User: The target is an N-acetyltransferase from Muribaculaceae.

Target sequence: MMVQKQVWHRRTRYLIVTQNAATVQLELYKEPQDPDGVTAFICCLWVNEEERKHGHAGRLLDRAEEIAAREGHKRVHLEWCSLDSPQWVLEWYLRRGYEEQEFGHNSSLLVKELNQIK

Starting binder: QNFSKEFLKELKELLDFAAKMQKKFKEQGKNKKYVAELDKKEGPPQEITAELPGDTVELPIPPQ

Here is the predicted structure of the unmutated complex.
């Protein structure tokens, strides 16, 4: 698993990759992003069709959440879009502890609290 | 920094795959609205590093 870190003045991007199998992107913002107040955003989660059901998506998501928590973020957001992602993917996010925060016409903004024990 | 040929080959393949997937997502319009807008405003990153188990490598900044 490779993690490529890209640094800007006000944000950092992490590209998390397994060769020929899967990738995910994490963005960390120094300032909350309008209108939803997002500071840690996961996007572009993709798993090669032949590699599905080998736990790649879960491992990448766990790694992104670990990085966000390590960098001091208390929660992470991601978007599920009904136009390009099946319902079972939404249900999978919910089983992993994500909750719907906002509803759009064709999308939901989901949130997971990362450091709830303390 | 003395990296093996095998390490450098693996790193290059992973970097090439990551670049391919980022390009694909951009073409498909899968980037979130505020991500795309920030990329337009801010240009290239100031620093790029890559991490494999046990190693970290600073990467050159690609030209615009």
């Amino acid at each position: 698993m490779m993690v490529q870190k890209q640094v800007w003045h006000r944000r950092t991007r992490y590209l998390i990759v397994t060769q020929n199998a899967a990738t995910v992107q994490l963005e960390l913002y120094k300032e909350p992003q309008d209108p939803d107040g997002v500071t840690a955003f996961i996007c572009c989660l993709w798993v090669n069709e032949e590699e599905r059901k080998h736990g790649h998506a879960g491992r990448l998501l766990d790694r992104a959440e670990e990085i966000a928590a390590r960098e001091g973020h208390k929660r992470v957001h991601l978007e599920w879009c009904s136009l390009d992602s099946p319902q079972w993917v939404l249900e999978w996010y919910l089983r992993r502890g994500y909750e719907e925060q906002e509803f759009g016409h064709n999308s939901s903004l989901l949130v997971k609290e990362l450091n709830q024990i303390k | 920094q003395n990296f093996s040929k095998e390490f450098l080959k693996e790193l290059k393949e992973l970097l090439d795959f990551a670049a391919k997937m980022q390009k694909k997502f951009k073409e498909q319009g899968k980037n979130k609205k505020y991500v795309a807008e920030l990329d337009k405003k801010e240009g290239p990153p100031q620093e790029i590093t890559a991490e494999l188990p046990g190693d970290t490598v600073e990467l050159p900044i690609p030209p615009q």

Reply: All structures here are computer models, and effects on binding are predicted from them rather than measured.

User: What happens with Gln22 to Arg plus Lys32 to Glu in the binder?

Reply: Gln22, in the first helix, touches target Leu15 and hydrogen-bonds to target Gln25; loop residue Lys32 has no steady contact. Predicted affinity is about the same, so the starting binder remains the working design. The pose shifts, with Arg22 reaching target Cys44 and Glu32 reaching target Phe41. Nearby like charges, target Arg13 and Glu79 respectively, may offset those gains.

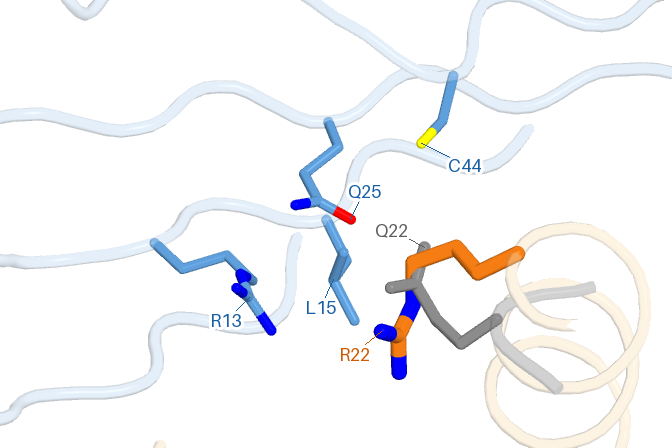
Gln22 to Arg with target Arg13, Leu15, Gln25 and Cys44; close-ups show old side chains gray, new ones orange and target residues blue. The close-ups each come from a single predicted structure, whose polar contacts are dashed; a bond that most other predictions lack is treated as absent in the text.

User: What about Asp39 to Leu?

Reply: Asp39, in the second helix, forms salt bridges with target Arg11 and Arg13. The mutant is predicted to bind worse and is dropped. Leucine finds no steady partner and the pose shifts, suggesting that the acid helps anchor the helix.

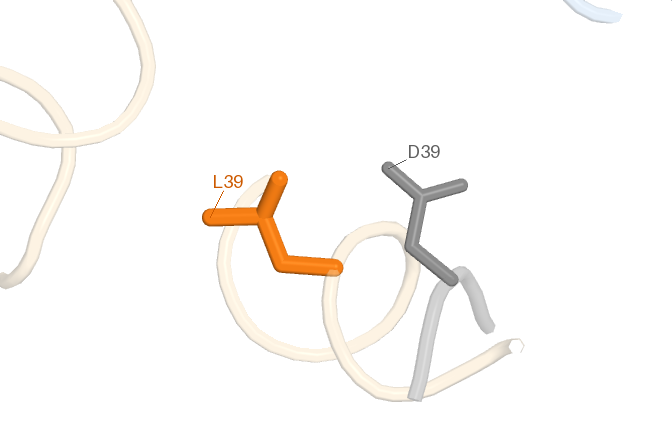
Asp39 to Leu, with the old binder laid onto the new pose.

User: Met21 to Pro with Pro45 to Tyr?

Reply: Met21, in the first helix, rests against target Thr23 and Trp46; loop residue Pro45 meets target Gln6 and Trp8. Predicted affinity decreases sharply, and both mutations are discarded. No reliable pose emerges. Proline may disrupt the helix, though tyrosine could also disturb the loop.

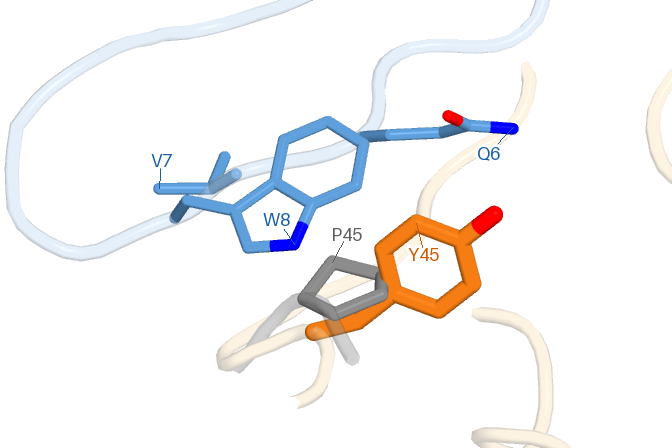
Pro45 to Tyr with target Gln6, Val7 and Trp8.

User: And Met21 to Arg alone?

Reply: This replaces the same methionine beside target Thr23 and Trp46. Predicted affinity hardly moves, and Met21 stays. Arginine keeps both contacts, probably because its long carbon stem can stand in for methionine.

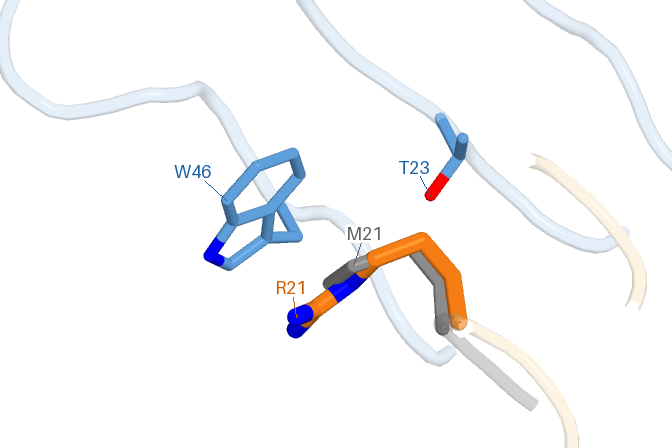
Met21 to Arg with target Thr23 and Trp46.

User: How does Leu14 to Trp fare?

Reply: Leu14, in the first helix, touches target Met2 and Gln19. The predicted effect is neutral, so leucine remains. Tryptophan also reaches target Met1, Val17 and Thr18: there is apparently room for a ring, but no reward for it.

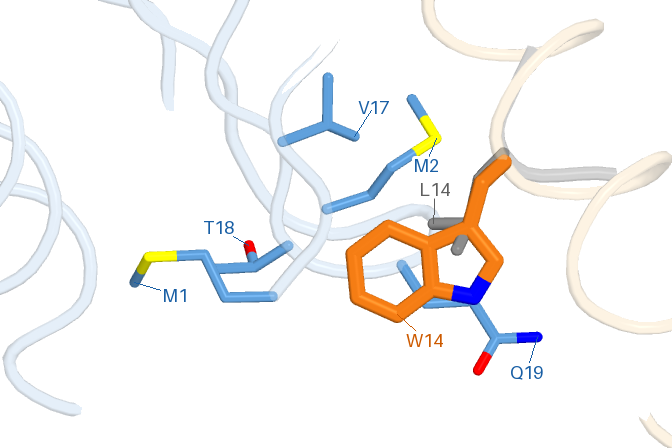
Leu14 to Trp with target Met1, Met2, Val17, Thr18 and Gln19.

User: What does Glu47 to Lys do?

Reply: Glu47, in the binder's strand, pairs backbones with target Val7 and also lies against it. Predicted affinity increases, and this mutant becomes the working design. Lysine retains only the backbone pairing, so the contacts don't explain the gain; removing a negative charge might contribute.

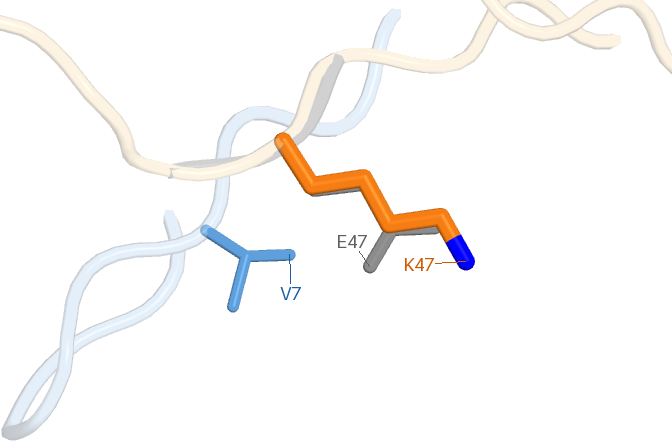
Glu47 to Lys with target Val7.

User: Glu13 to Arg together with Glu51 to Pro?

Reply: In the starting model, Glu13 in the first helix hydrogen-bonds to target Gln19, while strand residue Glu51 pairs backbones with target Val3 and forms a salt bridge with target Arg63. The predicted effect is strongly negative, and neither mutation is kept. The model cannot place the binder confidently. Proline lacks the amide hydrogen used in strand pairing, making it the likelier, though unproven, cause.

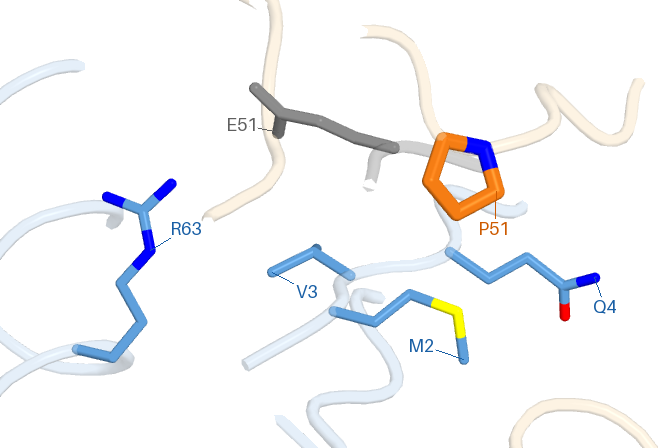
Glu51 to Pro with target Met2, Val3, Gln4 and Arg63.

User: What about Glu13 to Ser with Pro53 to Ala?

Reply: Glu13 is the hydrogen-bond partner of target Gln19, and Pro53, just past the strand, grazes target Met1. Predicted affinity is much higher, so both mutations join Lys47 in the working design. Ser13 only brushes target Gln19, Ala53 has no steady contact, and binder Leu11 now meets target Met2. These small changes hardly explain the gain, and neither mutation can be credited alone.

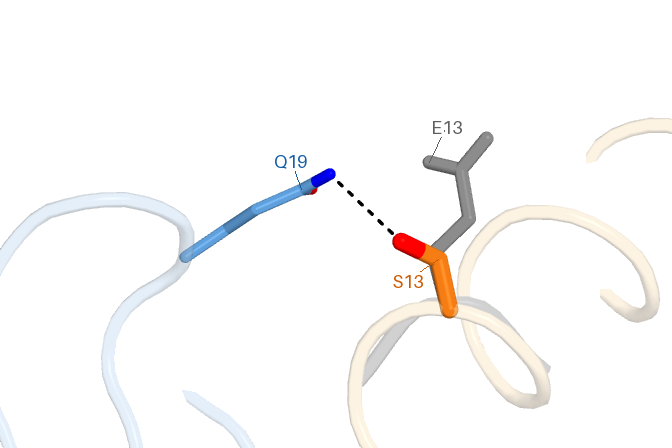
Glu13 to Ser with target Gln19.

User: Gln46 to Asn plus Ile48 to Phe?

Reply: Both lie in the strand, where Gln46 pairs backbones with target Val7 and Ile48 touches target Gln4 and Gln6. Predicted affinity decreases, and the pair is set aside. Those contacts persist, leaving the cause unclear. Asparagine and phenylalanine may suit this strand less well; isoleucine's branched side chain particularly favors extended backbones.

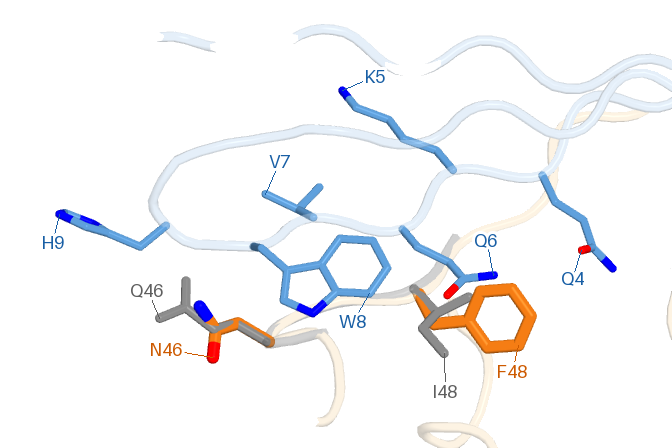
Gln46 to Asn and Ile48 to Phe with the target stretch from Gln4 to His9.

User: And Lys47 to His?

Reply: Lys47 holds target Val7 through its backbone. Predicted affinity is essentially unchanged, and lysine stays. Histidine preserves the pairing and also leans on that valine, so a full positive charge seems unnecessary here.

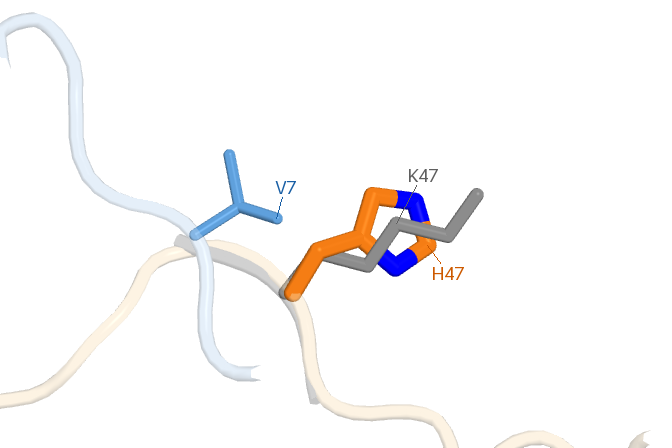
Lys47 to His with target Val7.

User: How about Tyr34 to Trp with Gln46 to Met?

Reply: Loop residue Tyr34 nestles among target Tyr29, Gln33, Val38 and Phe41 and hydrogen-bonds to target Asp36; Gln46 pairs with target Val7. The mutant is predicted to bind about as well and is not adopted. Trp34 loses target Tyr29 and Asp36, while Met46 keeps the pairing and adds target Trp8 and His9. Losses and gains may cancel.

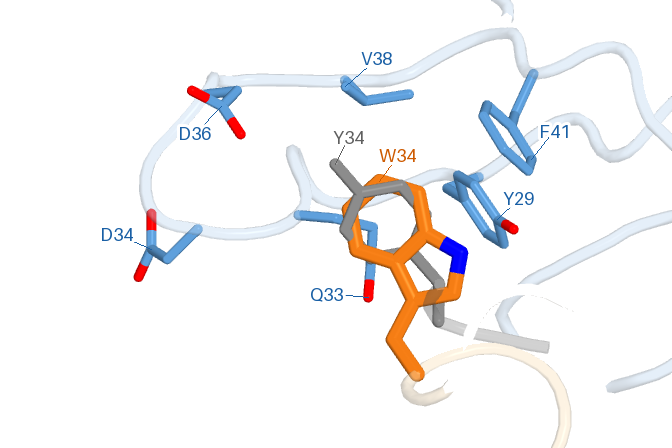
Tyr34 to Trp with target Tyr29, Gln33, Asp36, Val38 and Phe41.

User: Ala18 to Leu and Ala50 to Leu?

Reply: Ala18, in the first helix, lightly contacts target Met2 and Val17; Ala50, in the strand, skims target Val3 and Gln4. These mutations are expected to reduce affinity greatly, so both alanines stay. Both leucines reach target Gln4, and Leu18 also meets target Leu15 and Val17, but binder Leu11 loses target Met2. The added bulk at either site may crowd the interface.

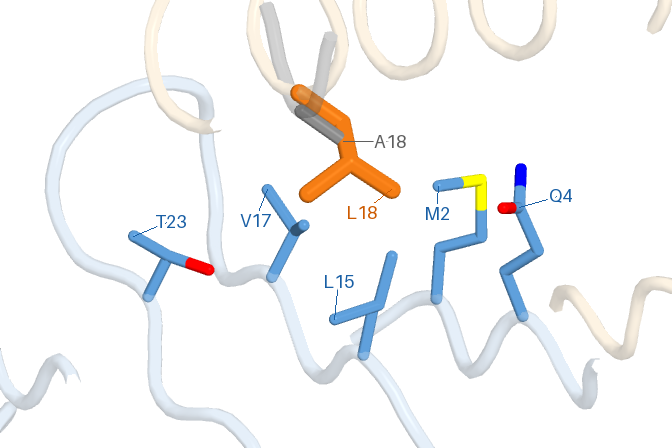
Ala18 to Leu with target Met2, Gln4, Leu15, Val17 and Thr23.

User: What of Phe25 to Met with Pro45 to Ala?

Reply: Phe25, in the first helix, covers target Thr23, Cys44 and Trp46, and Pro45 sits against target Gln6 and Trp8. Predicted affinity is lower, and the working design stands. Met25 loses target Thr23, while Ala45 keeps proline's partners. Giving up either the aromatic face or the loop's stiffness could be responsible.

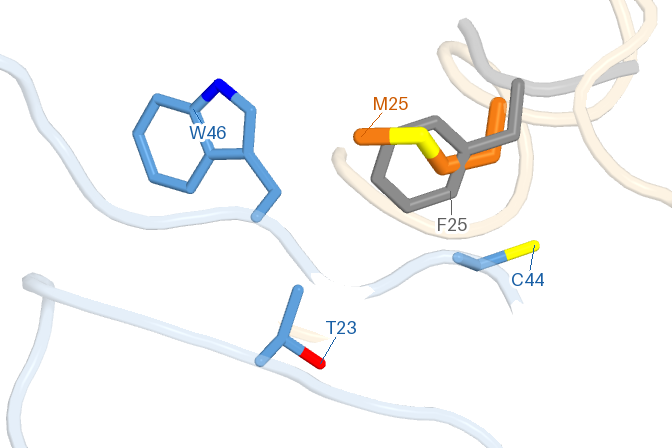
Phe25 to Met with target Thr23, Cys44 and Trp46.

User: Ser13 to Lys?

Reply: Ser13 makes only glancing contact with target Gln19. The predicted effect is negligible, and serine is retained. Lysine finds no lasting partner, suggesting that this position needs no target contact.

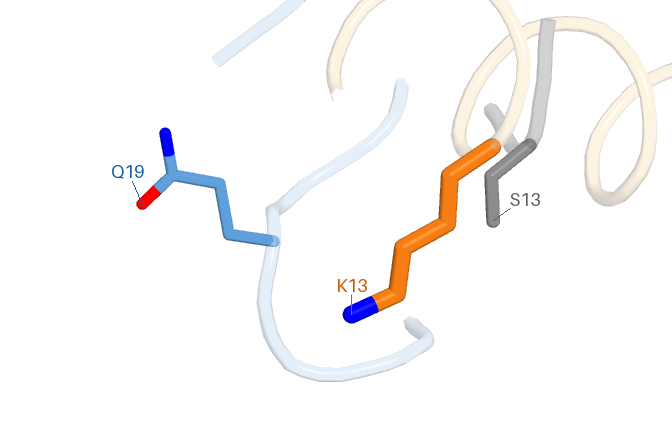
Ser13 to Lys with target Gln19.

User: What happens with Lys24 to Gln?

Reply: Lys24, in the first helix, just reaches target Trp46. Predicted affinity holds level, so Lys24 stays. Glutamine makes no steady contact, and the original touch probably contributes little.

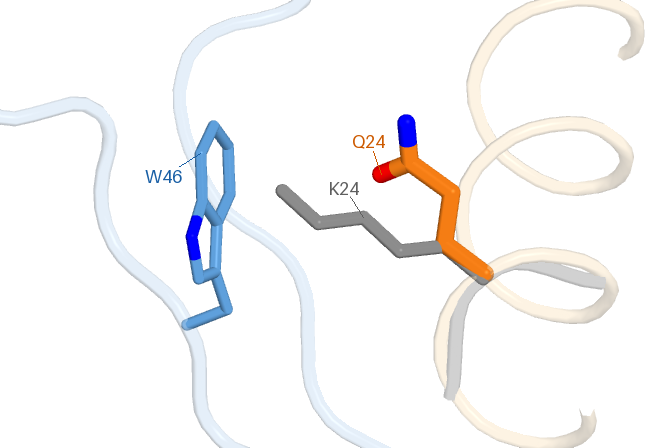
Lys24 to Gln with target Trp46.

User: And Glu51 to Arg?

Reply: In the working design, Glu51 pairs backbones with target Val3, without its earlier salt bridge. The charge reversal leaves predicted affinity similar and is not carried forward. Arginine preserves the pairing, which suggests the backbone matters more than the charge.

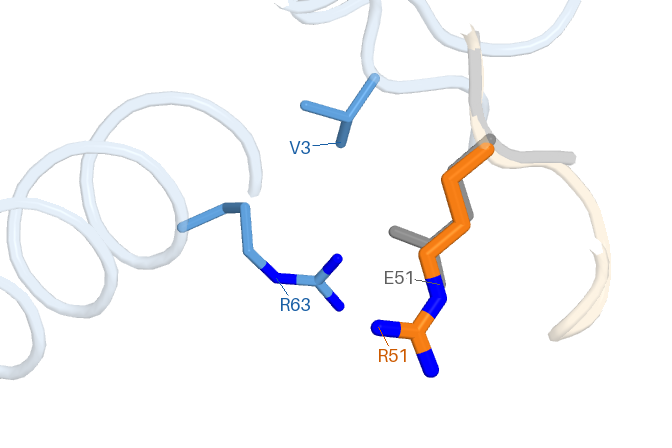
Glu51 to Arg with target Val3 and Arg63.

User: What about Tyr34 to Arg?

Reply: Tyr34 contacts target Tyr29, Gln33, Val38, Phe41 and Asp36. This mutation is expected to reduce affinity, so tyrosine stays. Arginine keeps target Gln33 and hydrogen-bonds to the backbone of target Asp34, but loses the other partners. This largely nonpolar patch probably prefers an aromatic ring, consistent with the tryptophan-containing mutant.

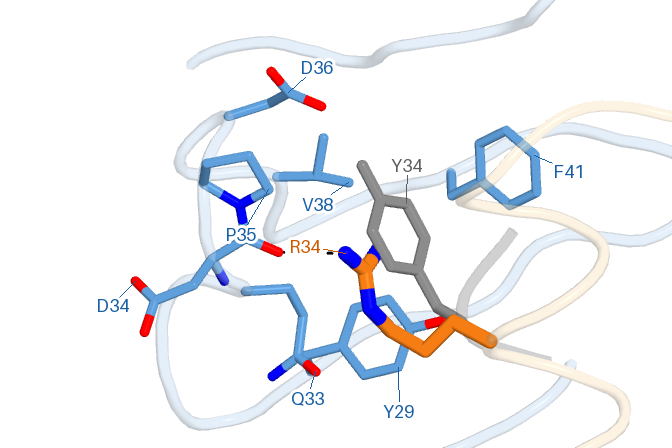
Tyr34 to Arg with target Tyr29, Gln33, Asp34, Asp36, Val38 and Phe41.

User: Leu15 to Gln with Leu38 to Gln?

Reply: Leu15, in the first helix, touches target Met2; Leu38, in the second, lies against target Arg11 and Tyr29. The predicted effect is negative, and both leucines remain. Gln15 still meets target Met2, while Gln38 keeps target Arg11 but trades Tyr29 for a hydrogen bond to target Gln33. Polar amides likely replace the hydrophobic packing poorly at one or both sites.

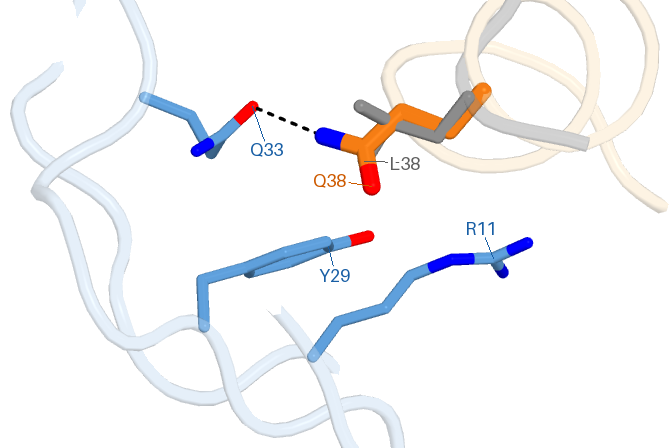
Leu38 to Gln with target Arg11, Tyr29 and Gln33.

User: Ser13 to Ile plus Leu14 to Phe?

Reply: Ser13 brushes target Gln19, and Leu14 touches target Met2 and Gln19. Predicted affinity is comparable, so the working design is unchanged. Ile13 settles against target Gln19, and Phe14 additionally reaches target Met1, Val17 and Thr18. As with tryptophan, broader contact here seems to add little.

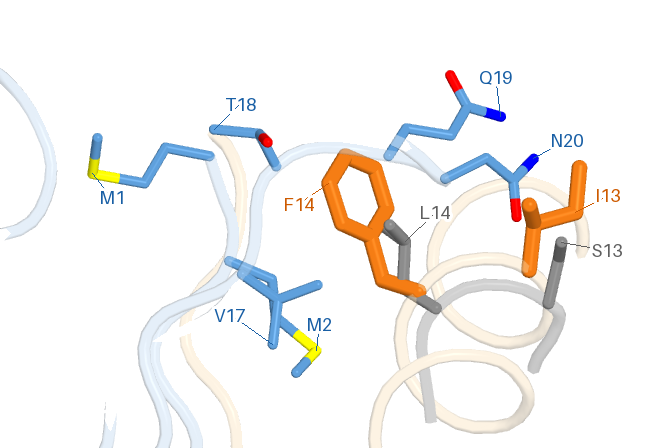
Ser13 to Ile and Leu14 to Phe with target Met1, Met2, Val17, Thr18, Gln19 and Asn20.

User: Which design is best overall?

Reply: The one carrying Glu13 to Ser, Glu47 to Lys and Pro53 to Ala. It has a confidently modelled interface and is predicted to bind far better than the start.

Final binder: QNFSKEFLKELKSLLDFAAKMQKKFKEQGKNKKYVAELDKKEGPPQKITAELAGDTVELPIPPQ

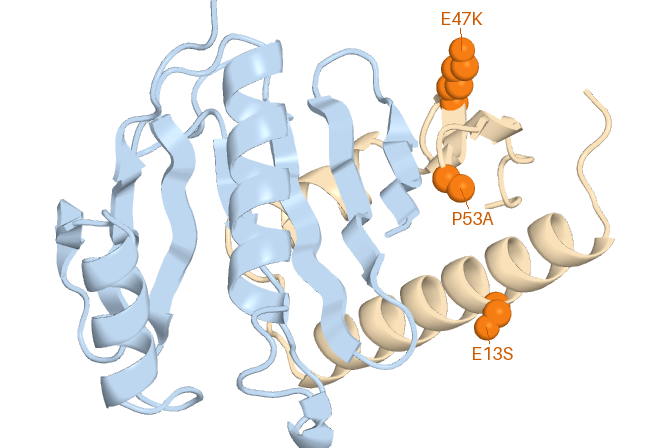
The final complex, target pale blue and binder pale orange, with side chains that differ from the start as orange spheres.

User: What does this target want from a binder?

Reply: The predictions favor a binder strand, residues 46 to 51, pairing with the backbone of target Val3, Lys5 and Val7. Binder position 47 does better with lysine or histidine than glutamate, while 51 accepts either charge.

They also favor an acid at binder position 39 facing target Arg11 and Arg13, and an aromatic at 34 beside target Val38 and Phe41. Binder positions 14, near target Met2, and 21, near target Trp46, tolerate different side chains with substantial nonpolar surface.

Evidence from paired mutations is less certain, but supports keeping binder Leu15, Leu38, Phe25, Pro45 and Ile48, small residues at 18 and 50, and Ala53 alongside Ser13, which lysine can replace. The models argue against new prolines within the helix or strand, and against adding bulk merely to touch more of the target.